Designing a minibinder against an ATP-binding protein

The target is an ATP-binding protein from the Terrabacteria group, or possibly one domain of it.

Target sequence: MNTIHLMVGIQGSGKTTFSKKLSEELGIKIISTDEVRKQNPNIKEEMVWPLAYDMCANEIKNNKDVIFDATSITPKVRKRLYDNIKERTNNFQIGCYFFKVDVKVCKSRVAKRNNIEGEINLPLEVVEKFNNSLVFPTYDEPIVFIKVINELGNIVDETTKL

Starting binder sequence: MMTPEERAYFKAAQKYLSKRFLKFIDDYFEDYDDDDLDEQQLYYMLLKYINNPEAVEVLVKMSDEEFREYMKEEFEKERKR

Predicted starting complex, target first:
Amino acid sequence: MNTIHLMVGIQGSGKTTFSKKLSEELGIKIISTDEVRKQNPNIKEEMVWPLAYDMCANEIKNNKDVIFDATSITPKVRKRLYDNIKERTNNFQIGCYFFKVDVKVCKSRVAKRNNIEGEINLPLEVVEKFNNSLVFPTYDEPIVFIKVINELGNIVDETTKL
Amino acid sequence: MMTPEERAYFKAAQKYLSKRFLKFIDDYFEDYDDDDLDEQQLYYMLLKYINNPEAVEVLVKMSDEEFREYMKEEFEKERKR
């Protein structure tokens, strides 16, 4: 049974940095909606998530764990991931990595990146809106573990489903 | 490459449009009772438009009602699975 390592956090929380480290440690791929957009510059936005689901399911079909790095911040979005992967393949589980990082830290990091020539401008109000929507995962969702990650990228708490 | 003056104008326009987009997103979800709406798609549309100087040039000139109607049509195009 293979695990989808699901990143749960807002912009500036360190998801991408953590995902790269985890990918190297486990020898597994990162599926990222940002990367889908970069690799498919003419893709319609409605097709970004379906393509990401296809890529994620293909790793599971090849008996590989996979990292899913997107803004999976609500139970509705996380359930949508589960249902869509279930439609494509079986014999998988989801483990959540929740990035518990103060929104001020996230905004500071985004503000610094916004000042770099060539980087996209992400309004800090969007970061605030995503922070307001962020919901800690629970075992009422189809998940098997929760790891809590701090602003330095360290695991500071973890639980498993019974 | 933008001059300093062009960059300052573009930054101001991005800030202005971001506020209009955020209001559109809030109003859109308030008006809809449909749970299949993808709020993240709306935020990604915001990022695409405010980071495209040509789009910014067109959008800053719209009235509030033109902007609302335009963005509603664009979102409905993107919403189809």
């Amino acid at each position: 049974m293979n695990t989808i390592h699901l990143m749960v956090g807002i912009q500036g929380s360190g998801k991408t940095t953590f995902s790269k480290k985890l990918s190297e440690e486990l020898g597994i791929k990162i599926i990222s909606t940002d990367e889908v957009r970069k690799q498919n510059p003419n893709i319609k936005e409605e097709m970004v998530w379906p393509l990401a689901y296809d890529m994620c399911a293909n790793e599971i079909k090849n008996n590989k764990d996979v990292i899913f790095d997107a803004t999976s911040i609500t139970p509705k979005v996380r359930k949508r991931l589960y249902d869509n992967i279930k439609e494509r393949t079986n014999n998988f589980q989801i483990g959540c990595y929740f990035f518990k990082v103060d929104v001020k830290v996230c905004k500071s990091r985004v503000a610094k990146r916004n000042n770099i020539e060539g980087e996209i401008n992400l309004p800090l109000e969007v970061v605030e809106k995503f922070n307001n929507s962020l919901v800690f995962p629970t075992y009422d969702e189809p998940i098997v573990f929760i790891k809590v990650i701090n602003e330095l990228g360290n695991i500071v708490d973890e639980t498993t489903k019974l | 490459m933008m001059t300093p003056e062009e960059r300052a104008y573009f930054k101001a326009a991005q800030k202005y449009l971001s506020k209009r987009f955020l209001k559109f997103i809030d109003d859109y979800f308030e008006d809809y009772d449909d749970d299949d709406l993808d709020e993240q798609q709306l935020y990604y549309m915001l990022l695409k438009y405010i980071n495209n100087p040509e789009a910014v040039e067109v959008l800053v000139k719209m009235s509030d009602e033109e902007f609302r109607e335009y963005m509603k049509e664009e979102f409905e195009k993107e919403r189809k699975r």

Every structure and every effect on binding described here is a computational prediction rather than a measurement.

The binder's last residue, R81, only grazes target E46. If we swap in R81N, does the binder hold onto the target any differently?

Prediction: Not really, so the starting sequence remains our working design. The asparagine rests against target E46, but a contact from the end of the chain seems to add little.

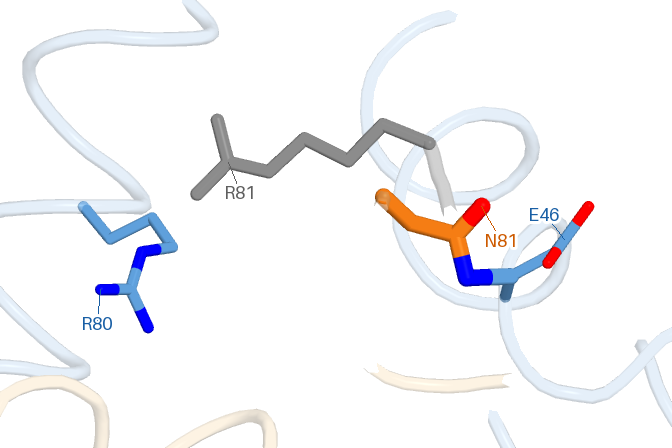
R81N near target E46 and R80, with the old side chain in gray, the new one in orange and target residues in blue. Dashes in these pictures mark polar contacts in a single prediction; the text goes by what most predictions agree on, which may be fewer bonds.

In the binder's second helix, D36 brushes target K76 and R80, Y43 lies against target V126, K129 and F130, and Y44 leans on target R37. Would D36Q, Y43R and Y44F together hurt how the binder sticks?

Prediction: Yes, they are expected to hurt badly. The mutant has no reliable placement on the target. Putting a charge where an aromatic ring covered valine and phenylalanine is a plausible cause, though the three changes cannot be separated.

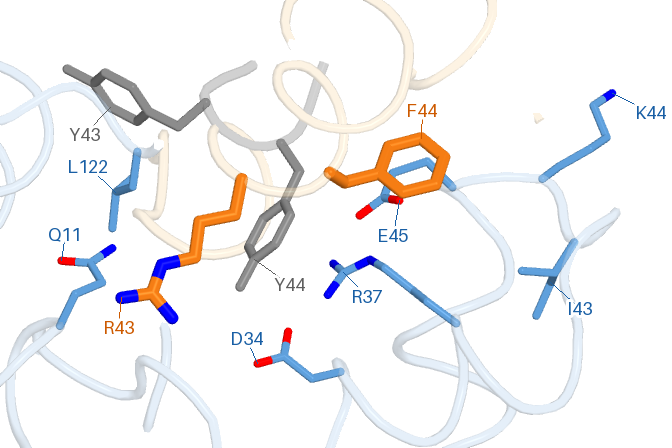
Y43R and Y44F laid onto the working design's pose, with target residues including R37, E45 and L122.

Binder L46, in the second helix, sits on target P123 and V126, while R79, in the fourth, just reaches target E46. After L46F and R79E, how well does the binder bind?

Prediction: Probably less well than before, and how it docks becomes uncertain. Phenylalanine may be too bulky for the leucine's place, or the new glutamate may repel target E46.

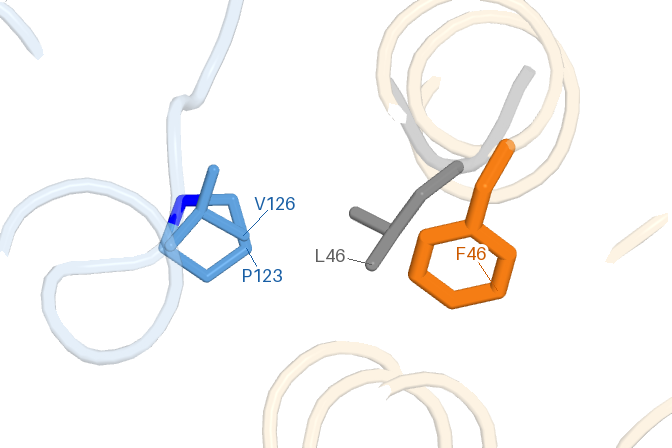
L46F beside target P123 and V126.

Along the binder's first helix, S18 touches target P123 and L22 touches target E125. Does S18A with L22E bring a gain in affinity?

Prediction: No, computed affinity falls, and no trustworthy bound arrangement emerges. A glutamate next to target E125 would bring like charges together, although losing the serine hydroxyl could also matter.

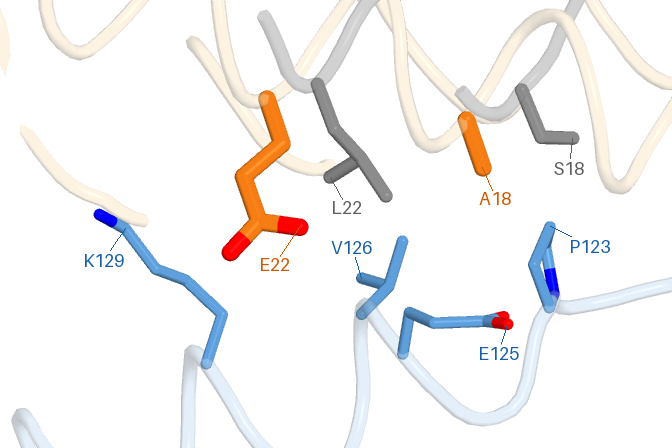
S18A and L22E with target P123, E125, V126 and K129.

Binder L47, in the second helix, meets target L122. Where does L47I belong: stronger binder, weaker binder, or no change?

Prediction: Stronger binder, and L47I enters the working design. Isoleucine keeps the contact with target L122, and binder Y44 gains a hydrogen bond to target T71. The side chain is still hydrophobic but branches nearer the backbone, which may seat the helix more favorably.

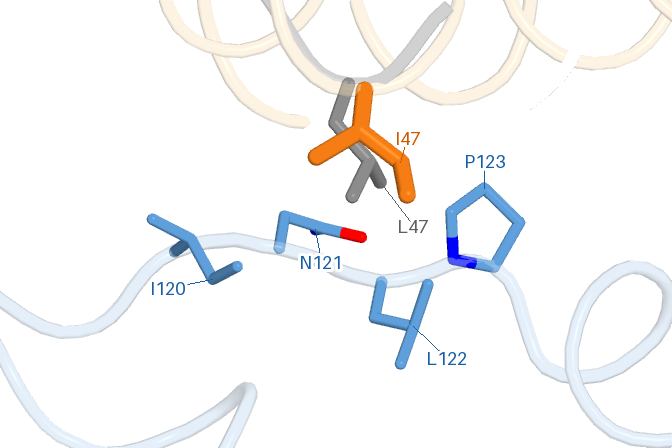
L47I beside target I120, N121, L122 and P123.

In this working design, Q40 of the second helix lies against target I73 and F130, while Y44 touches target R37 and F130 and bonds to T71. If we swap in Q40F and Y44L, does the binder's hold change?

Prediction: Yes, it is modelled to lose hold. F40 keeps the glutamine's neighbors, but L44 finds no lasting partner, and binder Q14 loses its hydrogen bond to target N121. Leucine lacks the tyrosine's reach and hydroxyl, which may account for part of the loss.

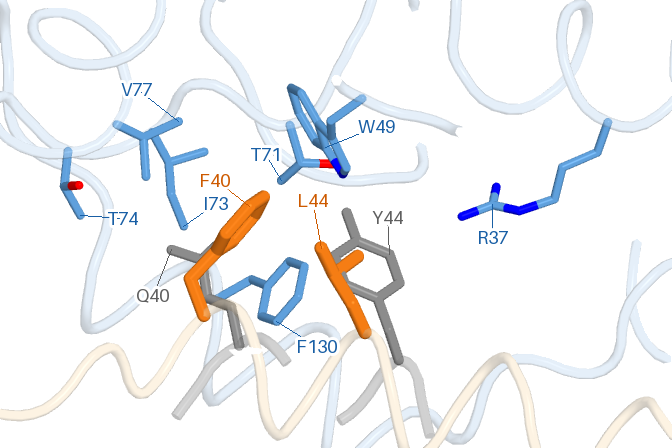
Q40F and Y44L among target residues including R37, T71, I73 and F130.

Binder I50, late in the second helix, rests on target P123, and K77, in the fourth, skims target E46. Would I50E with K77I hurt binding?

Prediction: Yes, severely, and the mutant cannot be placed with confidence. The likelier cause is a carboxylate set against the nonpolar proline ring, but K77I may contribute.

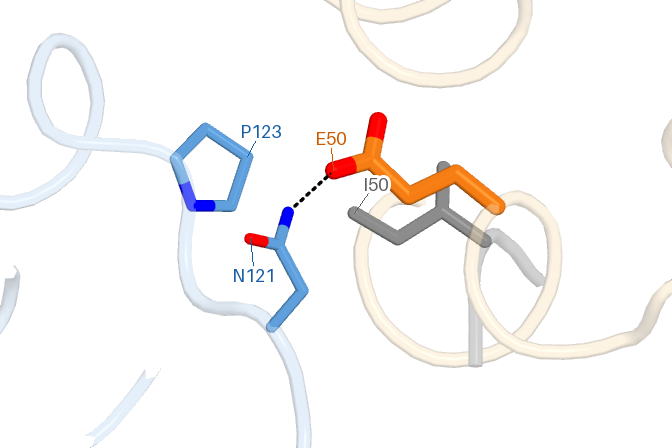
I50E beside target N121 and P123.

D26, in the binder's first helix, forms a salt bridge with target K129, and binder Q40 contacts target I73 and F130. How well does the binder bind after D26F and Q40E?

Prediction: Probably less well. E40 hydrogen bonds to target T71, but F26 makes no stable contact, and the bonds from binder Y44 to target T71 and binder Q14 to target N121 disappear. The new bond apparently cannot repay the polar contacts given up.

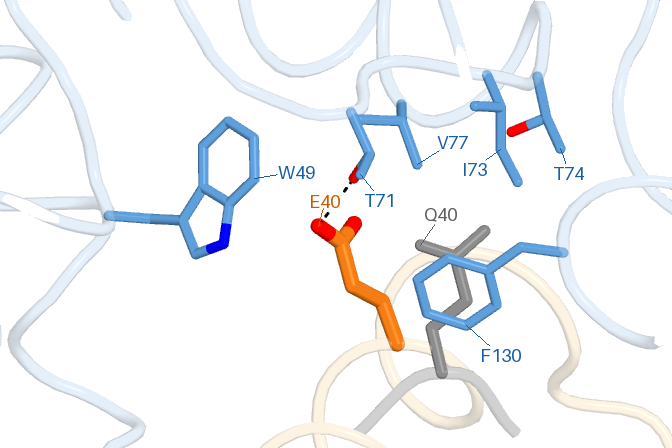
Q40E with target residues including T71, I73 and F130.

Binder Y44 engages target R37, T71 and F130, L46 covers target P123 and V126, and I47 meets target L122. Is the combination of Y44V, L46Y and I47N a gain in affinity?

Prediction: No, expected affinity drops sharply, with no dependable pose. Shrinking one side chain, enlarging another and making the third polar probably spoils the fit of this helix face.

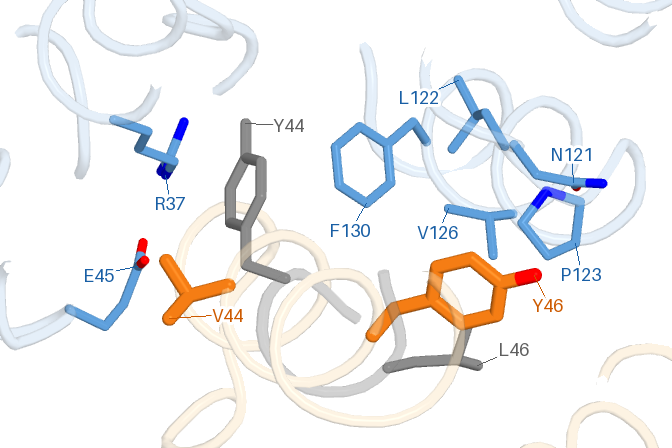
Y44V and L46Y laid onto the working design's pose, with target residues including R37, P123, V126 and F130.

Neither binder E30, in a loop, nor Q41, in the second helix, has a consistent target partner in the working design. Do E30K and Q41K make a stronger binder, a weaker binder, or no change?

Prediction: A stronger binder, and both changes are carried forward. K41 lies against target E45, while K30 stays unengaged. The salt bridge to target R80 passes from binder D38 to D35, binder D36 gains a hydrogen bond to target T74, and binder Y44 loses its bond to target T71. A positive side chain plausibly suits the acidic E45, though neither lysine is tested alone.

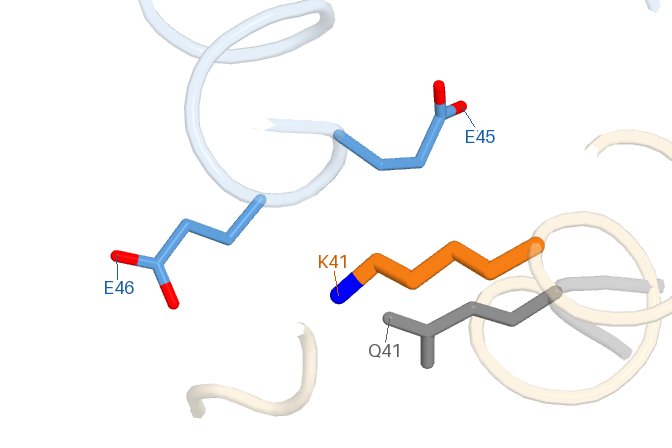
Q41K beside target E45 and E46.

Binder Q40 now hydrogen bonds to the side chain and backbone of target T71 and touches F130, while binder Y44 lies against target R37, T71 and F130. If we swap in Q40M and Y44A, does the binder hold on any differently?

Prediction: Yes, its computed hold weakens. Neither new residue keeps a regular contact, and the polar links to target T74, R80 and N121 from binder D36, D35 and Q14 go too, although binder R7 gains contact with target E117. Methionine cannot copy the amide's hydrogen bonding, and alanine probably leaves the ring's space empty.

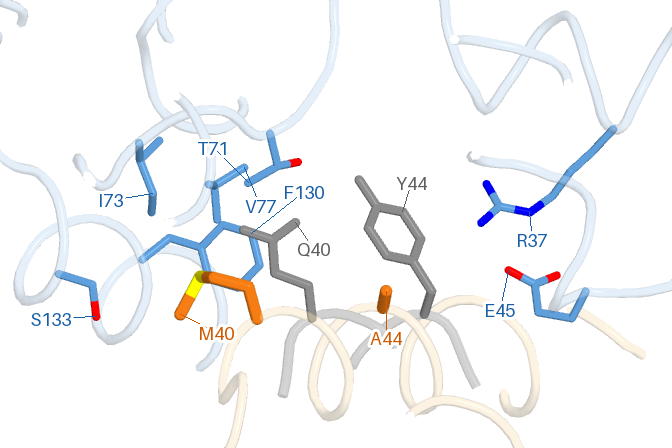
Q40M and Y44A among target residues including R37, T71 and F130.

Binder K48, in the second helix, has no persistent contact with the target. Would K48R hurt how the binder sticks?

Prediction: Yes, it is expected to hurt. The arginine only brushes target E45, and binder Y44 no longer rests on target T71. The charge is the same, so the larger end group may be disturbing its neighbors, but the contacts explain little.

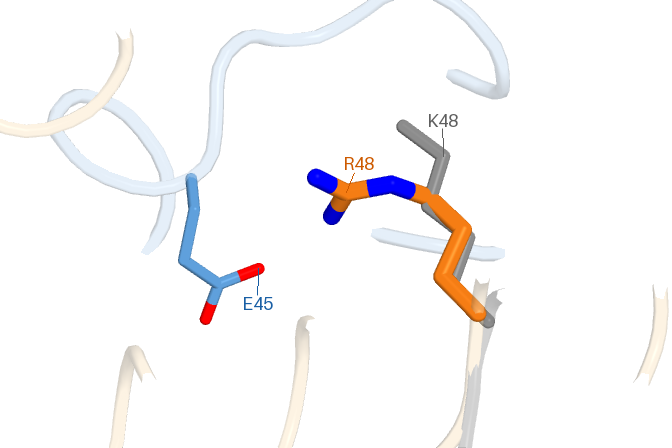
K48R near target E45.

Binder L22 touches target E125, E54 in the third helix has no regular partner, and E78 in the fourth rests on target E45 and bonds to its backbone. After L22M, E54K and E78D, how well does the binder bind?

Prediction: Probably better than before, and all three join the working design. M22 reaches target K129 as well as E125, while K54 remains unengaged. D78 lies against target K44 and E45 and bonds to the backbone of E45 and E46, and binder K41 gains a salt bridge with target E46. The shorter acid may fit this backbone well enough to offset having binder D78 and D38 near the like charge of target E46, but no single change can claim the gain.

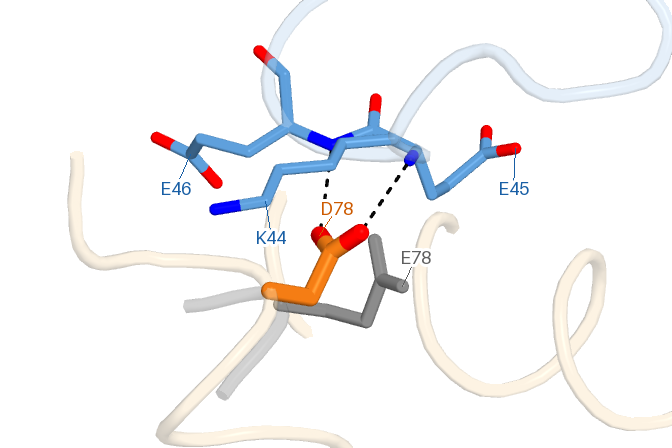
E78D beside target K44, E45 and E46.

Q14, in the binder's first helix, touches and hydrogen bonds to target N121, and the backbone of binder K77 now bonds to target K44. Does Q14H with K77D raise affinity?

Prediction: No, modelled affinity is greatly reduced. H14 touches target N121 without the bond, D77 hardly reaches target K44, and binder M45 loses contact with target E45. Histidine may lack the amide's geometry, and another acid may be unwelcome near target E45 and E46.

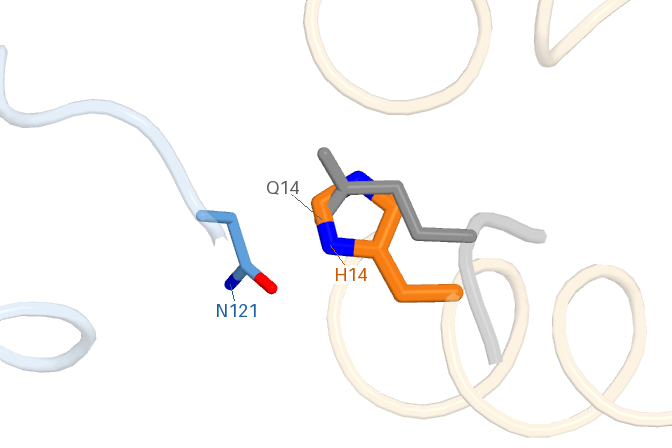
Q14H beside target N121.

Binder S18 rests on target P123, and Q40 bonds to target T71 while touching F130. Which bin takes S18G with Q40F: stronger, weaker, or no change?

Prediction: A much weaker binder. G18 loses steady contact, and F40 meets target I73 and F130 without bonding to T71. Hydrogen bonds from binder Q14 to target N121 and from the binder's D34 backbone to target K76 also vanish. Glycine may loosen the first helix, and a nonpolar ring seems a poor exchange for the amide.

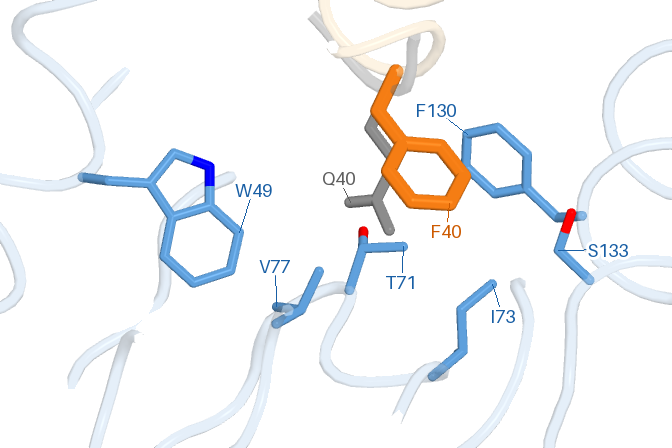
Q40F with target residues including T71, I73 and F130.

Binder L37, early in the second helix, nestles against target W49 and R80. If we swap in L37G, does the binder's hold change?

Prediction: Yes, it loses a great deal of hold. Glycine only skims target K76 and R80, and binder D36 lets go of target T74, although binder Y44 regains its bond to target T71. This lone change points to the leucine itself, which probably both fills space beside the tryptophan and steadies the helix.

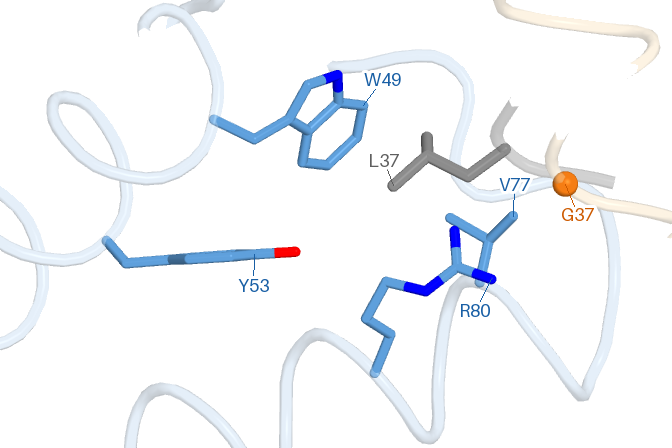
L37G with target W49, Y53, V77 and R80.

Binder I25, in the first helix, has no lasting target contact, Q40 bonds to target T71 and touches F130, and K48 now grazes target P41 and I43. Would I25V, Q40E and K48R hurt binding?

Prediction: Yes, by a large margin. V25 stays unengaged, and E40 keeps target F130 but loses T71. Salt bridges form from binder R48 to target E45 and binder D38 to target R80, yet binder Q14 and D36 lose their bonds to target N121 and T74. Glutamate lacks glutamine's hydrogen bond donor, which may add to the cost already seen for K48R alone.

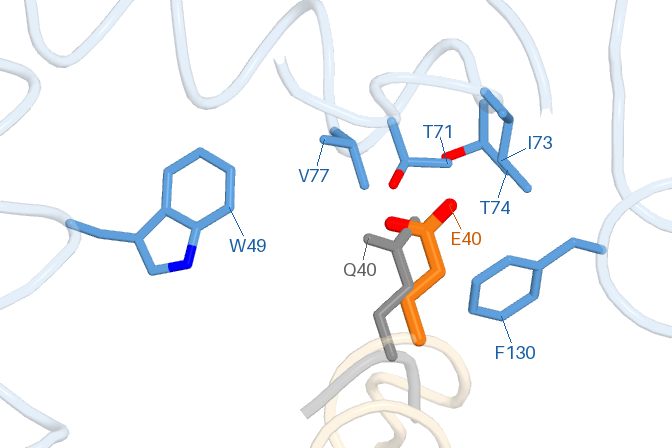
Q40E among target residues including W49, T71, T74 and F130.

The best design overall carries L22M, E30K, Q41K, L47I, E54K and E78D. It is predicted to bind far better than the start, with a confidently modelled interface.

Final binder sequence: MMTPEERAYFKAAQKYLSKRFMKFIDDYFKDYDDDDLDEQKLYYMLIKYINNPKAVEVLVKMSDEEFREYMKEEFEKDRKR

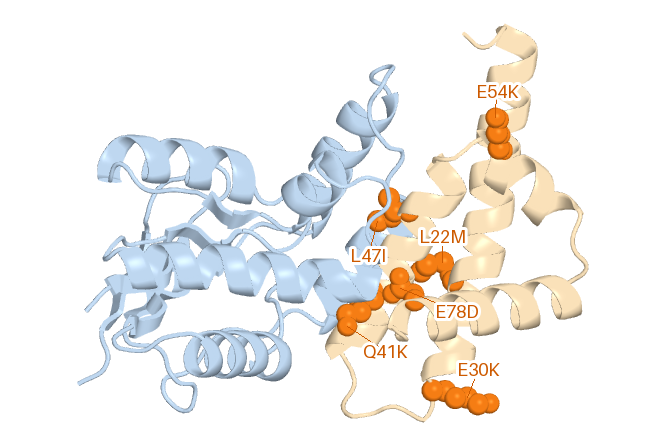
The whole final complex, with the target in pale blue, the binder in pale orange and side chains that differ from the start as orange spheres.

So what does this target want from a binder? The predictions favor a second helix with well-fitted nonpolar side chains: leucine at 37 against target W49 and R80, isoleucine at 47 against target L122, and leucine at 46 and isoleucine at 50 against target P123. On the same helix they favor tyrosines at 43 and 44 around target F130, and glutamine at 40 to hydrogen bond with target T71. The evidence is cleanest for 37 and 47, since the others change only in combination.

Around that core, the favored binder offers Q14 to target N121, S18 to target P123, and M22 and D26 to target K129. It meets target E45 and E46 with a lysine at 41 for their charge and an aspartate at 78 for their backbone. The predictions disfavor glycine at binder position 37 and arginine at 48, along with mutants that replace the amide at 14 or 40, shrink 44, enlarge 46, or put a charge on the packing positions 22, 43 and 50.